Biochemist: The target is NAD kinase (nadK) from Syntrophomonas wolfei subsp. wolfei, and the binder is an antibody Fv.

Target sequence: MKIILVNNRFKENTEKKAQEIAGQLSALNVEVIIDNGLDEPYAGTVDFIMVLGGDGTMLRAARRYGQRAIPVLGVNMGTVGFLSNIEINELAEYLPLILREEYSLEARMMLEVAVFQQQSLLTRVFCLNELLLRSNSPRMLSFALEISGQKLEPYRGDGLIVSTTTGSTAYSLSAGGPIADPQLDAFIVTPVASHIINKRPLVVSPEREISLHLLEEREAIIGIDGQIKMDFGAENRVLIKRAPHPLLMVNLKAKPFFTSIDRSLQRQ

Starting design: VH: EVQLVQSGAEVKKPGASVKVSCKASGYTFTNYWIHWVRQAPGQGLEWIGGINPSGGYTTYRRKFQGRVTMTADTSTSTVYMELSSLRSEDTAVYYCTRDYEGTYLVSPDYWGQGTLVTVSS VL: DVQVTQSPSSLSASVGDRVTITCRSSQSLVDSYGDTFLSWYLHKPGKAPQLLIYGISNRFSGVPDRFSGSGSGTDFTLTISSLQPEDFATYYCLQGTHQPYTFGQGTKVEIK

This is the structural model for those sequences.
């Protein structure tokens, strides 16, 4: 069995813990590839991905590996979030089930985000939570939203969030969007500080294609999962679709979404 | 072996432009951002901006916006930084460096040798 | 802009000494997911900067064990446990959390 161990090197003391876990797995004849997020994603065939950390580490793993249809397990290292399944001190208890592949999978929709300059593709990224368009100056934005070629009335304000249902508890929630059941596939489109009366959050079919562009020259940014930031101007357009593959999250320990909402949000 | 090799020193007059090259080798060029950092005489290091070579996407520090242009040539694995409307305060050593994580500066690990640009009349 | 201030600006030390350099940020370098993008560099005249430490405390590949980093939030420390002849250089911290990304002003470590 070969696994990728995704480590968060941007918190103190994570390297030592990751090496200890890799040693435990190697003692069980598991081949381990450690991914610290500093180099290219491992390109070879693997059976399983284990993510050591909180929601931020899971978001990075999803962007790196989520389109490869490999089971991904979130292992919490301290702060409880929405994307971990087991605690680090429980790993030894669950390891036999992992090795025998005795677990269920939960599919989580991802976004495919393509950014263009005029007609040229600049970049394509996948994300698990959201795309954020926001002003990068004191001035508000004027921008156009199109849903499957249908132009909505122009937006004016600080920006817009397009999230998955998984991302409904992230920035979308802070901007006034609904909490969504992550088992649903949908886009949640949430305005940020809109100056247009009656621009409300929209829940949109995952089959739709969402397009954004500025209507006047302004300094703006595109944020991806709160971790990637890209300058965005009047010459740019972003296109958002459902990604070809969902993230396949491993479920070893029951973690009921609805009964845990308050605890998970308080720890954010 | 990862290497970033920069073009040679330049002497320019105020108002001119300079174009510095950074040739990458030993890794997959399109998978890493290239950032530019400069050091004026007697000063610290200053971030200028960065480029994603796979699509040519750029981000610039605001004070350089409108004067700096970064481009990439994937066929030669080379990034270029052009700085226009040069002033005496642009006299500096200019470095390129690579980073995997895009617009964050997570861990710029390998650096070019530096290019001295001198702006004098 | 996030200001990053190093202390001391310079110091004199002998081979074998323990050296401590601090880096203080004008605002927290912790992002919304609890990650901190703080790194340390060694820079010698006429040479490129060299990465020593990233993510507060992780040694870059090939960096000797005598280099260590610690800290959180706004306060960070680079420690050289036993100074070697090749360690006489200028040291910089870099915050990569907030644009524009900023370096400390540098700490020059000189031979006594």
């Amino acid at each position: 069995m070969k696994i990728i161990l995704v480590n968060n090197r941007f918190k103190e003391n994570t390297e030592k813990k990751a090496q200890e876990i890799a040693g435990q797995l190697s003692a069980l004849n598991v081949e381990v590839i450690i991914d610290n997020g500093l180099d290219e994603p491992y390109a070879g065939t693997v059976d399983f991905i284990m993510v050591l950390g909180g929601d931020g580490t899971m978001l990075r793993a999803a962007r790196r590996y989520g389109q490869r249809a490999i089971p991904v397990l979130g292992v919490n290292m301290g702060t409880v979030g929405f994307l971990s399944n087991i605690e680090i001190n429980e790993l030894a208890e669950y390891l036999p089930l992992i090795l025998r592949e005795e677990y269920s999978l939960e599919a989580r929709m991802m976004l495919e985000v393509a950014v263009f300059q005029q007609q040229s593709l600049l970049t394509r990224v996948f994300c698990l939570n959201e795309l954020l368009l926001r002003s990068n100056s004191p001035r508000m934005l004027s921008f156009a939203l199109e849903i499957s070629g249908q132009k909505l009335e122009p937006y004016r304000g600080d920006g817009l969030i397009v999230s998955t249902t998984t991302g409904s508890t992230a920035y979308s929630l802070s901007a006034g969007g609904p909490i969504a059941d992550p088992q649903l596939d949908a886009f949640i489109v949430t305005p940020v500080a809109s100056h247009i009366i009656n621009k409300r959050p929209l829940v949109v079919s995952p089959e739709r294609e969402i397009s954004l562009h500025l209507l006047e020259e302004r300094e703006a940014i595109i944020g991806i999962d709160g971790q990637i930031k890209m300058d965005f101007g009047a010459e740019n357009r972003v296109l958002i679709k459902r990604a070809p593959h969902p993230l396949l999250m491993v479920n070893l320990k029951a973690k009921p979404f609805f009964t845990s909402i308050d605890r998970s949000l308080q720890r954010q | 072996e990862v290497q970033l090799v920069q073009s040679g020193a330049e002497v320019k007059k105020p108002g001119a432009s300079v174009k510095v090259s950074c040739k990458a080798s030993g890794y997959t060029f399109t998978n890493y951002w290239i950032h530019w950092v400069r050091q004026a005489p007697g000063q610290g290091l200053e971030w200028i901006g960065g480029i994603n070579p796979s699509g040519g996407y750029t981000t610039y520090r605001r004070k350089f916006q409108g004067r700096v242009t970064m481009t990439a040539d994937t066929s030669t694995s080379t990034v270029y930084m052009e700085l226009s409307s040069l002033r005496s305060e642009d006299t500096a050593v200019y470095y390129c460096t690579r980073d995997y994580e895009g617009t964050y500066l997570v861990s710029p690990d390998y650096w070019g040798q530096g290019t001295l640009v001198t702006v004098s009349s | 802009d996030v200001q990053v201030t190093q202390s001391p600006s310079s110091l004199s030390a002998s081979v074998g000494d323990r050296v401590t350099i601090t880096c203080r940020s004008s605002q927290s370098l912790v992002d919304s997911y609890g990650d901190t993008f703080l790194s340390w560099y060694l820079h010698k005249p006429g040479k490129a900067p060299q990465l020593l430490i990233y993510g507060i405390s992780n040694r870059f590949s090939g960096v000797p064990d005598r280099f260590s980093g610690s800290g959180s939030g706004t306060d960070f420390t680079l420690t050289i446990s036993s100074l070697q002849p090749e360690d006489f250089a200028t040291y910089y911290c870099l915050q990569g959390t907030h644009q524009p990304y900023t370096f400390g002003q540098g700490t020059k470590v000189e031979i006594k």

What is the site like?

Structural biologist: It mixes charged and hydrophobic side chains, mainly in target segments N8 to E15, N36 to P41, D55 to R64 and D225 to D231. All structures and outcomes here are computed, not measured, with each effect judged by comparing predicted interfaces. Binder residues carry H: or L: for the heavy or light chain, target residues have no prefix, and numbering is sequential along each chain.

Biochemist: What do L:V30->A and L:D35->E, both in CDR-L1, do?

Structural biologist: The candidate ranks about level with the start, which remains the parent sequence, our best design so far. One edit trims a hydrophobic side chain and the other lengthens an acid, but neither design docks reliably enough to interpret contacts.

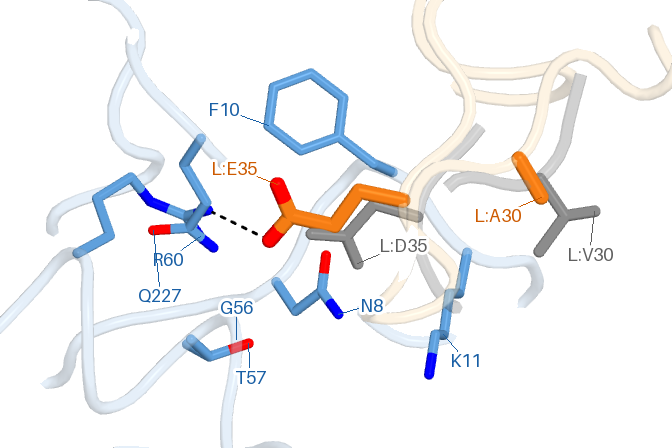
L:V30->A and L:D35->E, with old side chains gray, new ones orange, and target residues including F10, K11 and R60 blue. Throughout, dashed lines are the polar contacts of just the one model drawn; some don't hold up in repeat predictions, and the text doesn't count them.

Biochemist: And H:Y100->R in CDR-H3 with L:D35->F?

Structural biologist: It ranks just as poorly, so the parent sequence stays. Adding a positive charge to one loop and replacing an acid with a ring in the other leaves the antibody's placement uncertain.

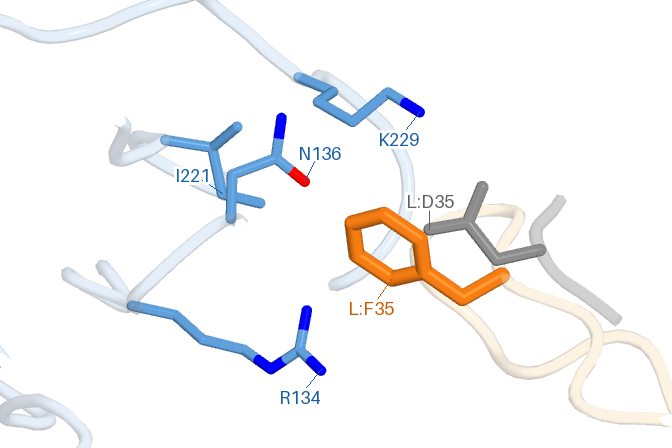
L:D35->F, with the old binder laid onto the new pose, beside target R134, N136, I221 and K229.

Biochemist: What about H:T28->R in CDR-H1 with L:V30->A?

Structural biologist: This ranks higher and becomes the parent sequence. A credible pose emerges, in which H:R28 only grazes E40 and L:A30 makes no consistent contact. Such sparse contacts don't explain the gain, and neither edit can be credited alone.

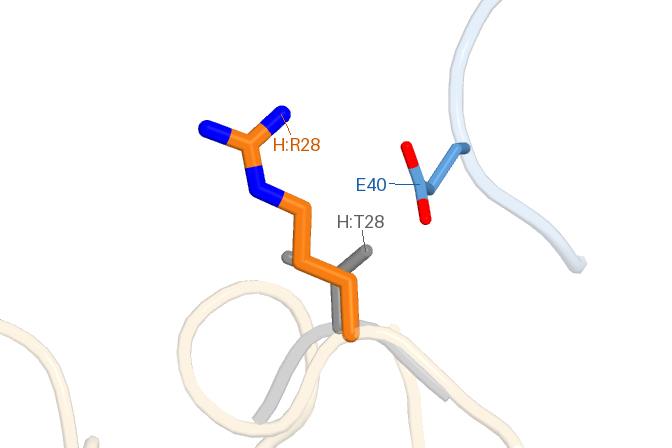
H:T28->R beside target E40.

Biochemist: Suppose H:R28->T restores the threonine, alongside L:Q99->L in CDR-L3?

Structural biologist: The modelled interface improves, and both edits carry forward. Threonine hydrogen-bonds to E40, which arginine merely brushed, although H:Y104 loses a hydrogen bond to the G226 backbone. Neither residue at L:99 engages the target. The new bond may help, and the pose evidently survives without the arginine.

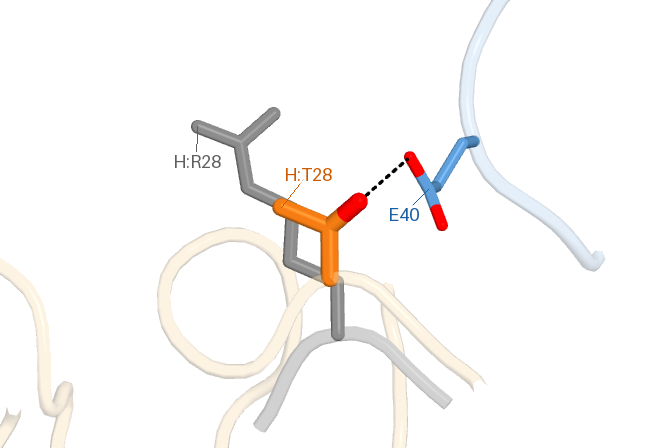
H:R28->T beside target E40.

Biochemist: How does H:S54->Y in CDR-H2 fare with L:L99->Q?

Structural biologist: The ranking is essentially unchanged, and neither edit is kept. Tyrosine rests against T123, where serine had no lasting contact, while L:99 remains uninvolved. Elsewhere, L:N58 loses its hydrogen bond to R9, perhaps offsetting the added packing.

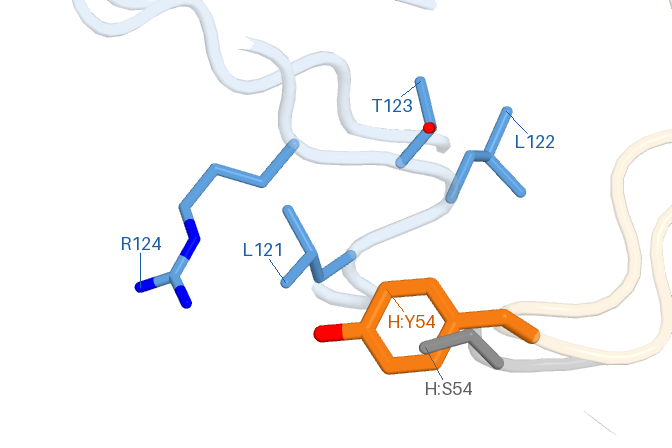
H:S54->Y with target L121, L122, T123 and R124.

Biochemist: And L:G55->A in CDR-L2, again with L:L99->Q?

Structural biologist: It probably ranks lower, so the parent sequence stands. Glycine lightly touches R9 and F10, whereas alanine packs against F10. L:S57 gains contact with E12, but L:N58 loses both its packing and its hydrogen bond with R9. The extra methyl may nudge the loop, though the accompanying edit clouds that inference.

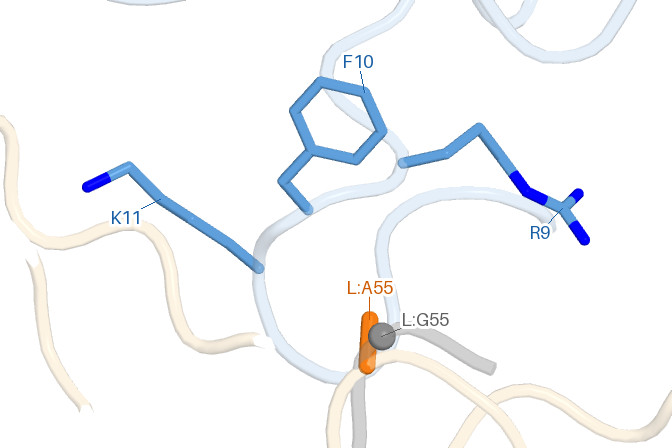
L:G55->A with target R9, F10 and K11.

Biochemist: What happens with L:H98->D and L:L99->Q, neighbours in CDR-L3?

Structural biologist: The modelled interaction gets stronger. Neither position holds a target contact before or after, so the contacts offer no explanation. Both edits are kept, and the parent sequence now differs from the start by L:V30->A and L:H98->D.

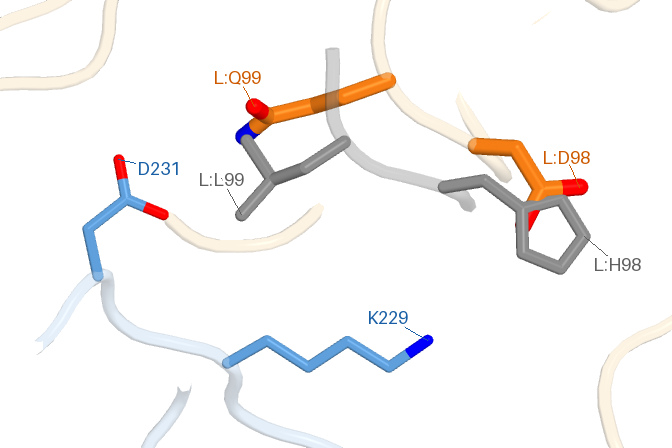
L:H98->D and L:L99->Q with target K229 and D231.

Biochemist: How about L:Y33->W in CDR-L1 with L:D98->H?

Structural biologist: The candidate ranks about the same and is not adopted. Like tyrosine, tryptophan lies against D55, G56, L59 and Q227, hydrogen-bonds to the D225 backbone, and uses its own backbone to bond with K11. This patch seems to accept either large aromatic with a hydrogen-bond donor. L:98 still has no steady partner.

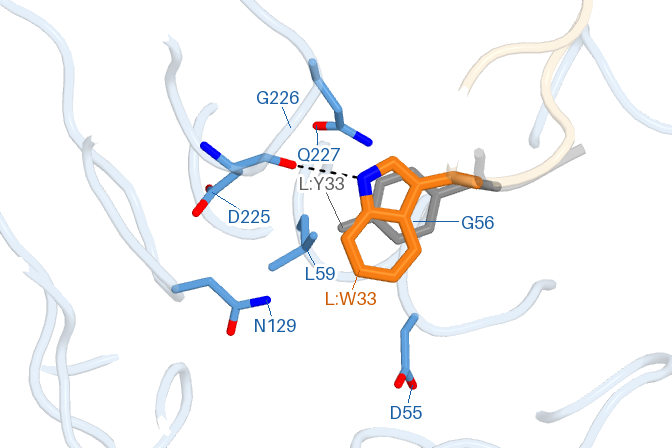
L:Y33->W among target D55, G56, L59, D225 and Q227.

Biochemist: What do two lysines in CDR-H1 do, H:T28->K and H:Y32->K?

Structural biologist: The modelled interface deteriorates sharply, and both are discarded. In the parent sequence, H:Y32 hydrogen-bonds to D39 and packs against E40, which H:T28 now only skims. With the lysines, no reliable pose remains. Positive charges look suited to these acids, but a flexible lysine may be a poor substitute for tyrosine's ring and hydroxyl.

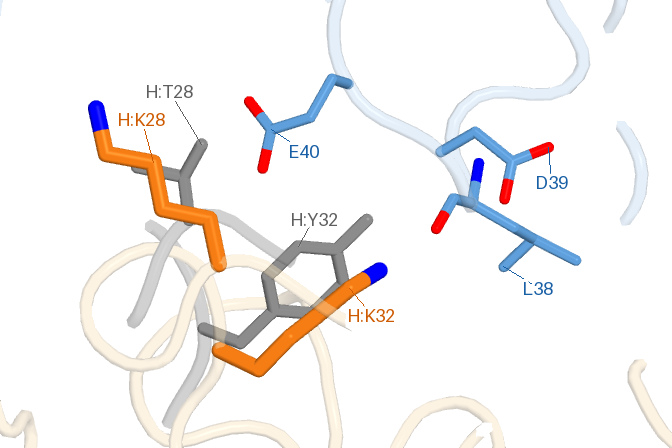
H:T28->K and H:Y32->K with target L38, D39 and E40.

Biochemist: And H:T103->F in CDR-H3 with L:D35->E?

Structural biologist: That pair ranks lower and is dropped. Threonine packs against I228 and K229 and hydrogen-bonds to the K229 backbone. Phenylalanine contacts I228 and M230 but has no hydroxyl for that bond. At L:35, glutamate keeps the F10 packing and R60 salt bridge, yet loses aspartate's hydrogen bond to N8 and salt bridge with K11. Other contacts come and go, but the lost polar pairings at either position plausibly contribute.

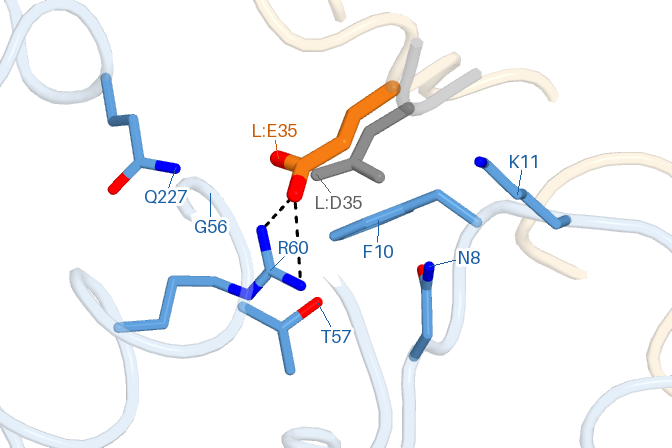
L:D35->E with target N8, F10, K11 and R60.

Biochemist: What about H:S107->D and H:P108->F in CDR-H3, plus L:D98->H?

Structural biologist: The candidate ranks higher, and all three enter the parent sequence. Serine hardly reached L38, while aspartate packs against it and forms a salt bridge with R9. The other edited positions make no stable contact either way. Elsewhere, H:R98 gains a salt bridge with D39 and H:Y104 hydrogen-bonds to R60 and Q227, while some packing against L38, E40 and K229 goes. Pairing with R9 is a likely contributor, but replacing proline could also reshape the loop.

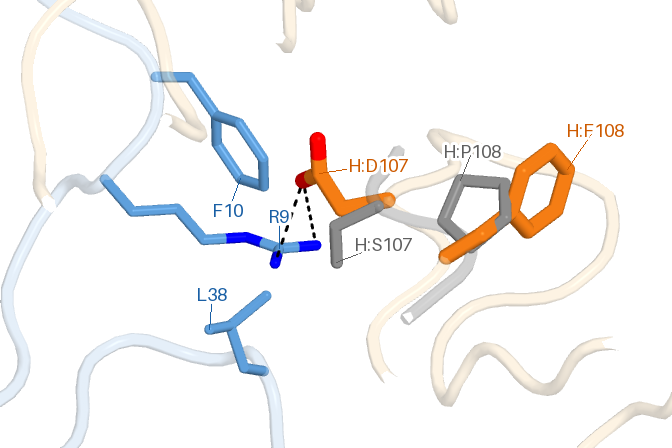
H:S107->D and H:P108->F with target R9, F10 and L38.

Biochemist: What follows from H:N31->R in CDR-H1 with H:D107->S and H:F108->P?

Structural biologist: The modelled interaction gets much weaker, so the parent sequence holds. The edits remove the asparagine that hydrogen-bonds to E40 and the aspartate that pairs with R9, and the antibody can no longer be placed confidently. The arginine's effect cannot be separated from the two reversions.

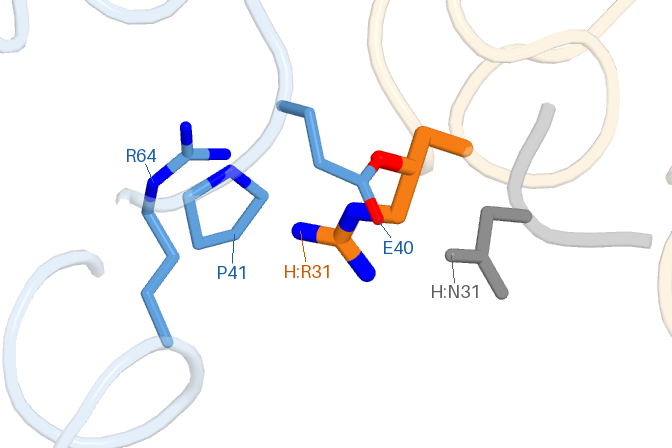
H:N31->R with target E40, P41 and R64.

Biochemist: And H:Y100->F with the same H:D107->S and H:F108->P?

Structural biologist: It ranks far lower and is set aside. Phenylalanine keeps tyrosine's packing against D39, E40 and P41 and adds L38 and R64. However, serine gives up the R9 salt bridge, H:R98 loses its bridge with D39, and H:Y32 loses contacts with D39 and E40. New contacts elsewhere apparently don't compensate. The reversions may matter more than the missing hydroxyl, but nothing isolates either.

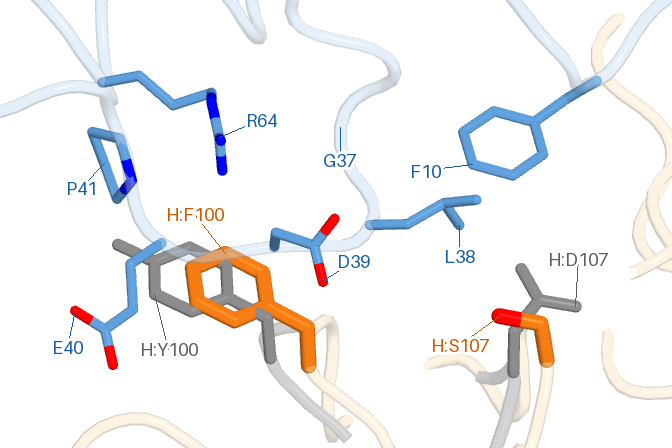
H:Y100->F and H:D107->S with target L38, D39, E40, P41 and R64.

Biochemist: What does L:S32->D in CDR-L1 do alone?

Structural biologist: The ranking scarcely moves, and the parent sequence is retained. Neither side chain engages the target steadily. L:Y33 loses its D55 packing, and L:S57 and L:N58 lose hydrogen bonds to the backbones of N13 and E15, apparently at little cost.

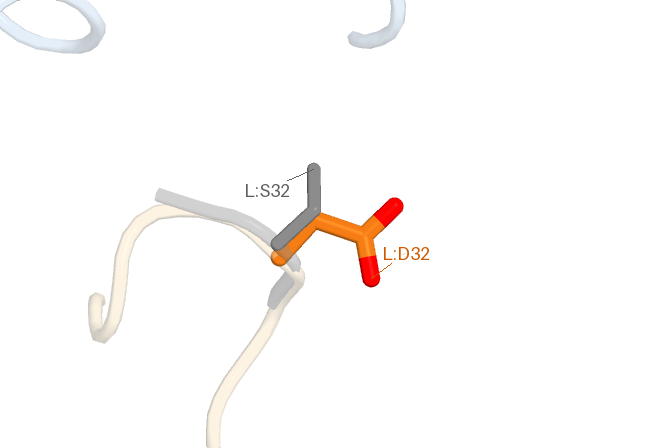
L:S32->D, with no target residue near enough to draw.

Biochemist: Which design is best overall?

Structural biologist: The one carrying L:V30->A, H:S107->D and H:P108->F. It ranks far higher than the start, and its predicted interface is moderately confident.

Final design: VH: EVQLVQSGAEVKKPGASVKVSCKASGYTFTNYWIHWVRQAPGQGLEWIGGINPSGGYTTYRRKFQGRVTMTADTSTSTVYMELSSLRSEDTAVYYCTRDYEGTYLVDFDYWGQGTLVTVSS VL: DVQVTQSPSSLSASVGDRVTITCRSSQSLADSYGDTFLSWYLHKPGKAPQLLIYGISNRFSGVPDRFSGSGSGTDFTLTISSLQPEDFATYYCLQGTHQPYTFGQGTKVEIK

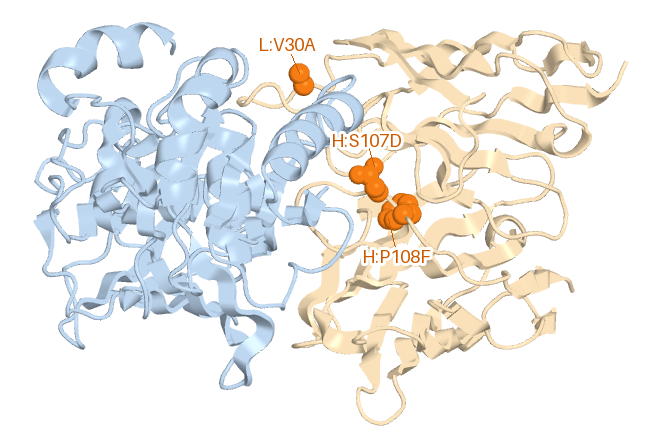
The whole final complex, with the target pale blue, the binder pale orange, and side chains that differ from the start as orange spheres.

Biochemist: So what does this target want from a binder?

Structural biologist: The predictions favor well-placed charges: aspartate at H:107 for R9, aspartate at L:35 for R60, and arginine at H:98 for D39. Around these they favor aromatics, with H:Y32 and H:Y100 against D39 and E40, H:Y104 against R60 and Q227, and tyrosine or tryptophan at L:33. Hydrophobic H:L105 and L:F37 cover F10, while small polar H:N31, H:T103 and L:N58 supply hydrogen bonds. L:A30 and H:F108 accompany gains without steady contacts, so their roles remain uncertain.

The combinations to avoid are lysines at H:28 and H:32, phenylalanine at H:103 with glutamate at L:35, those that undo H:D107 and H:F108, and probably the one with alanine at L:55. In these models, extra packing brings no gain when hydrogen bonds or salt bridges are lost along with it.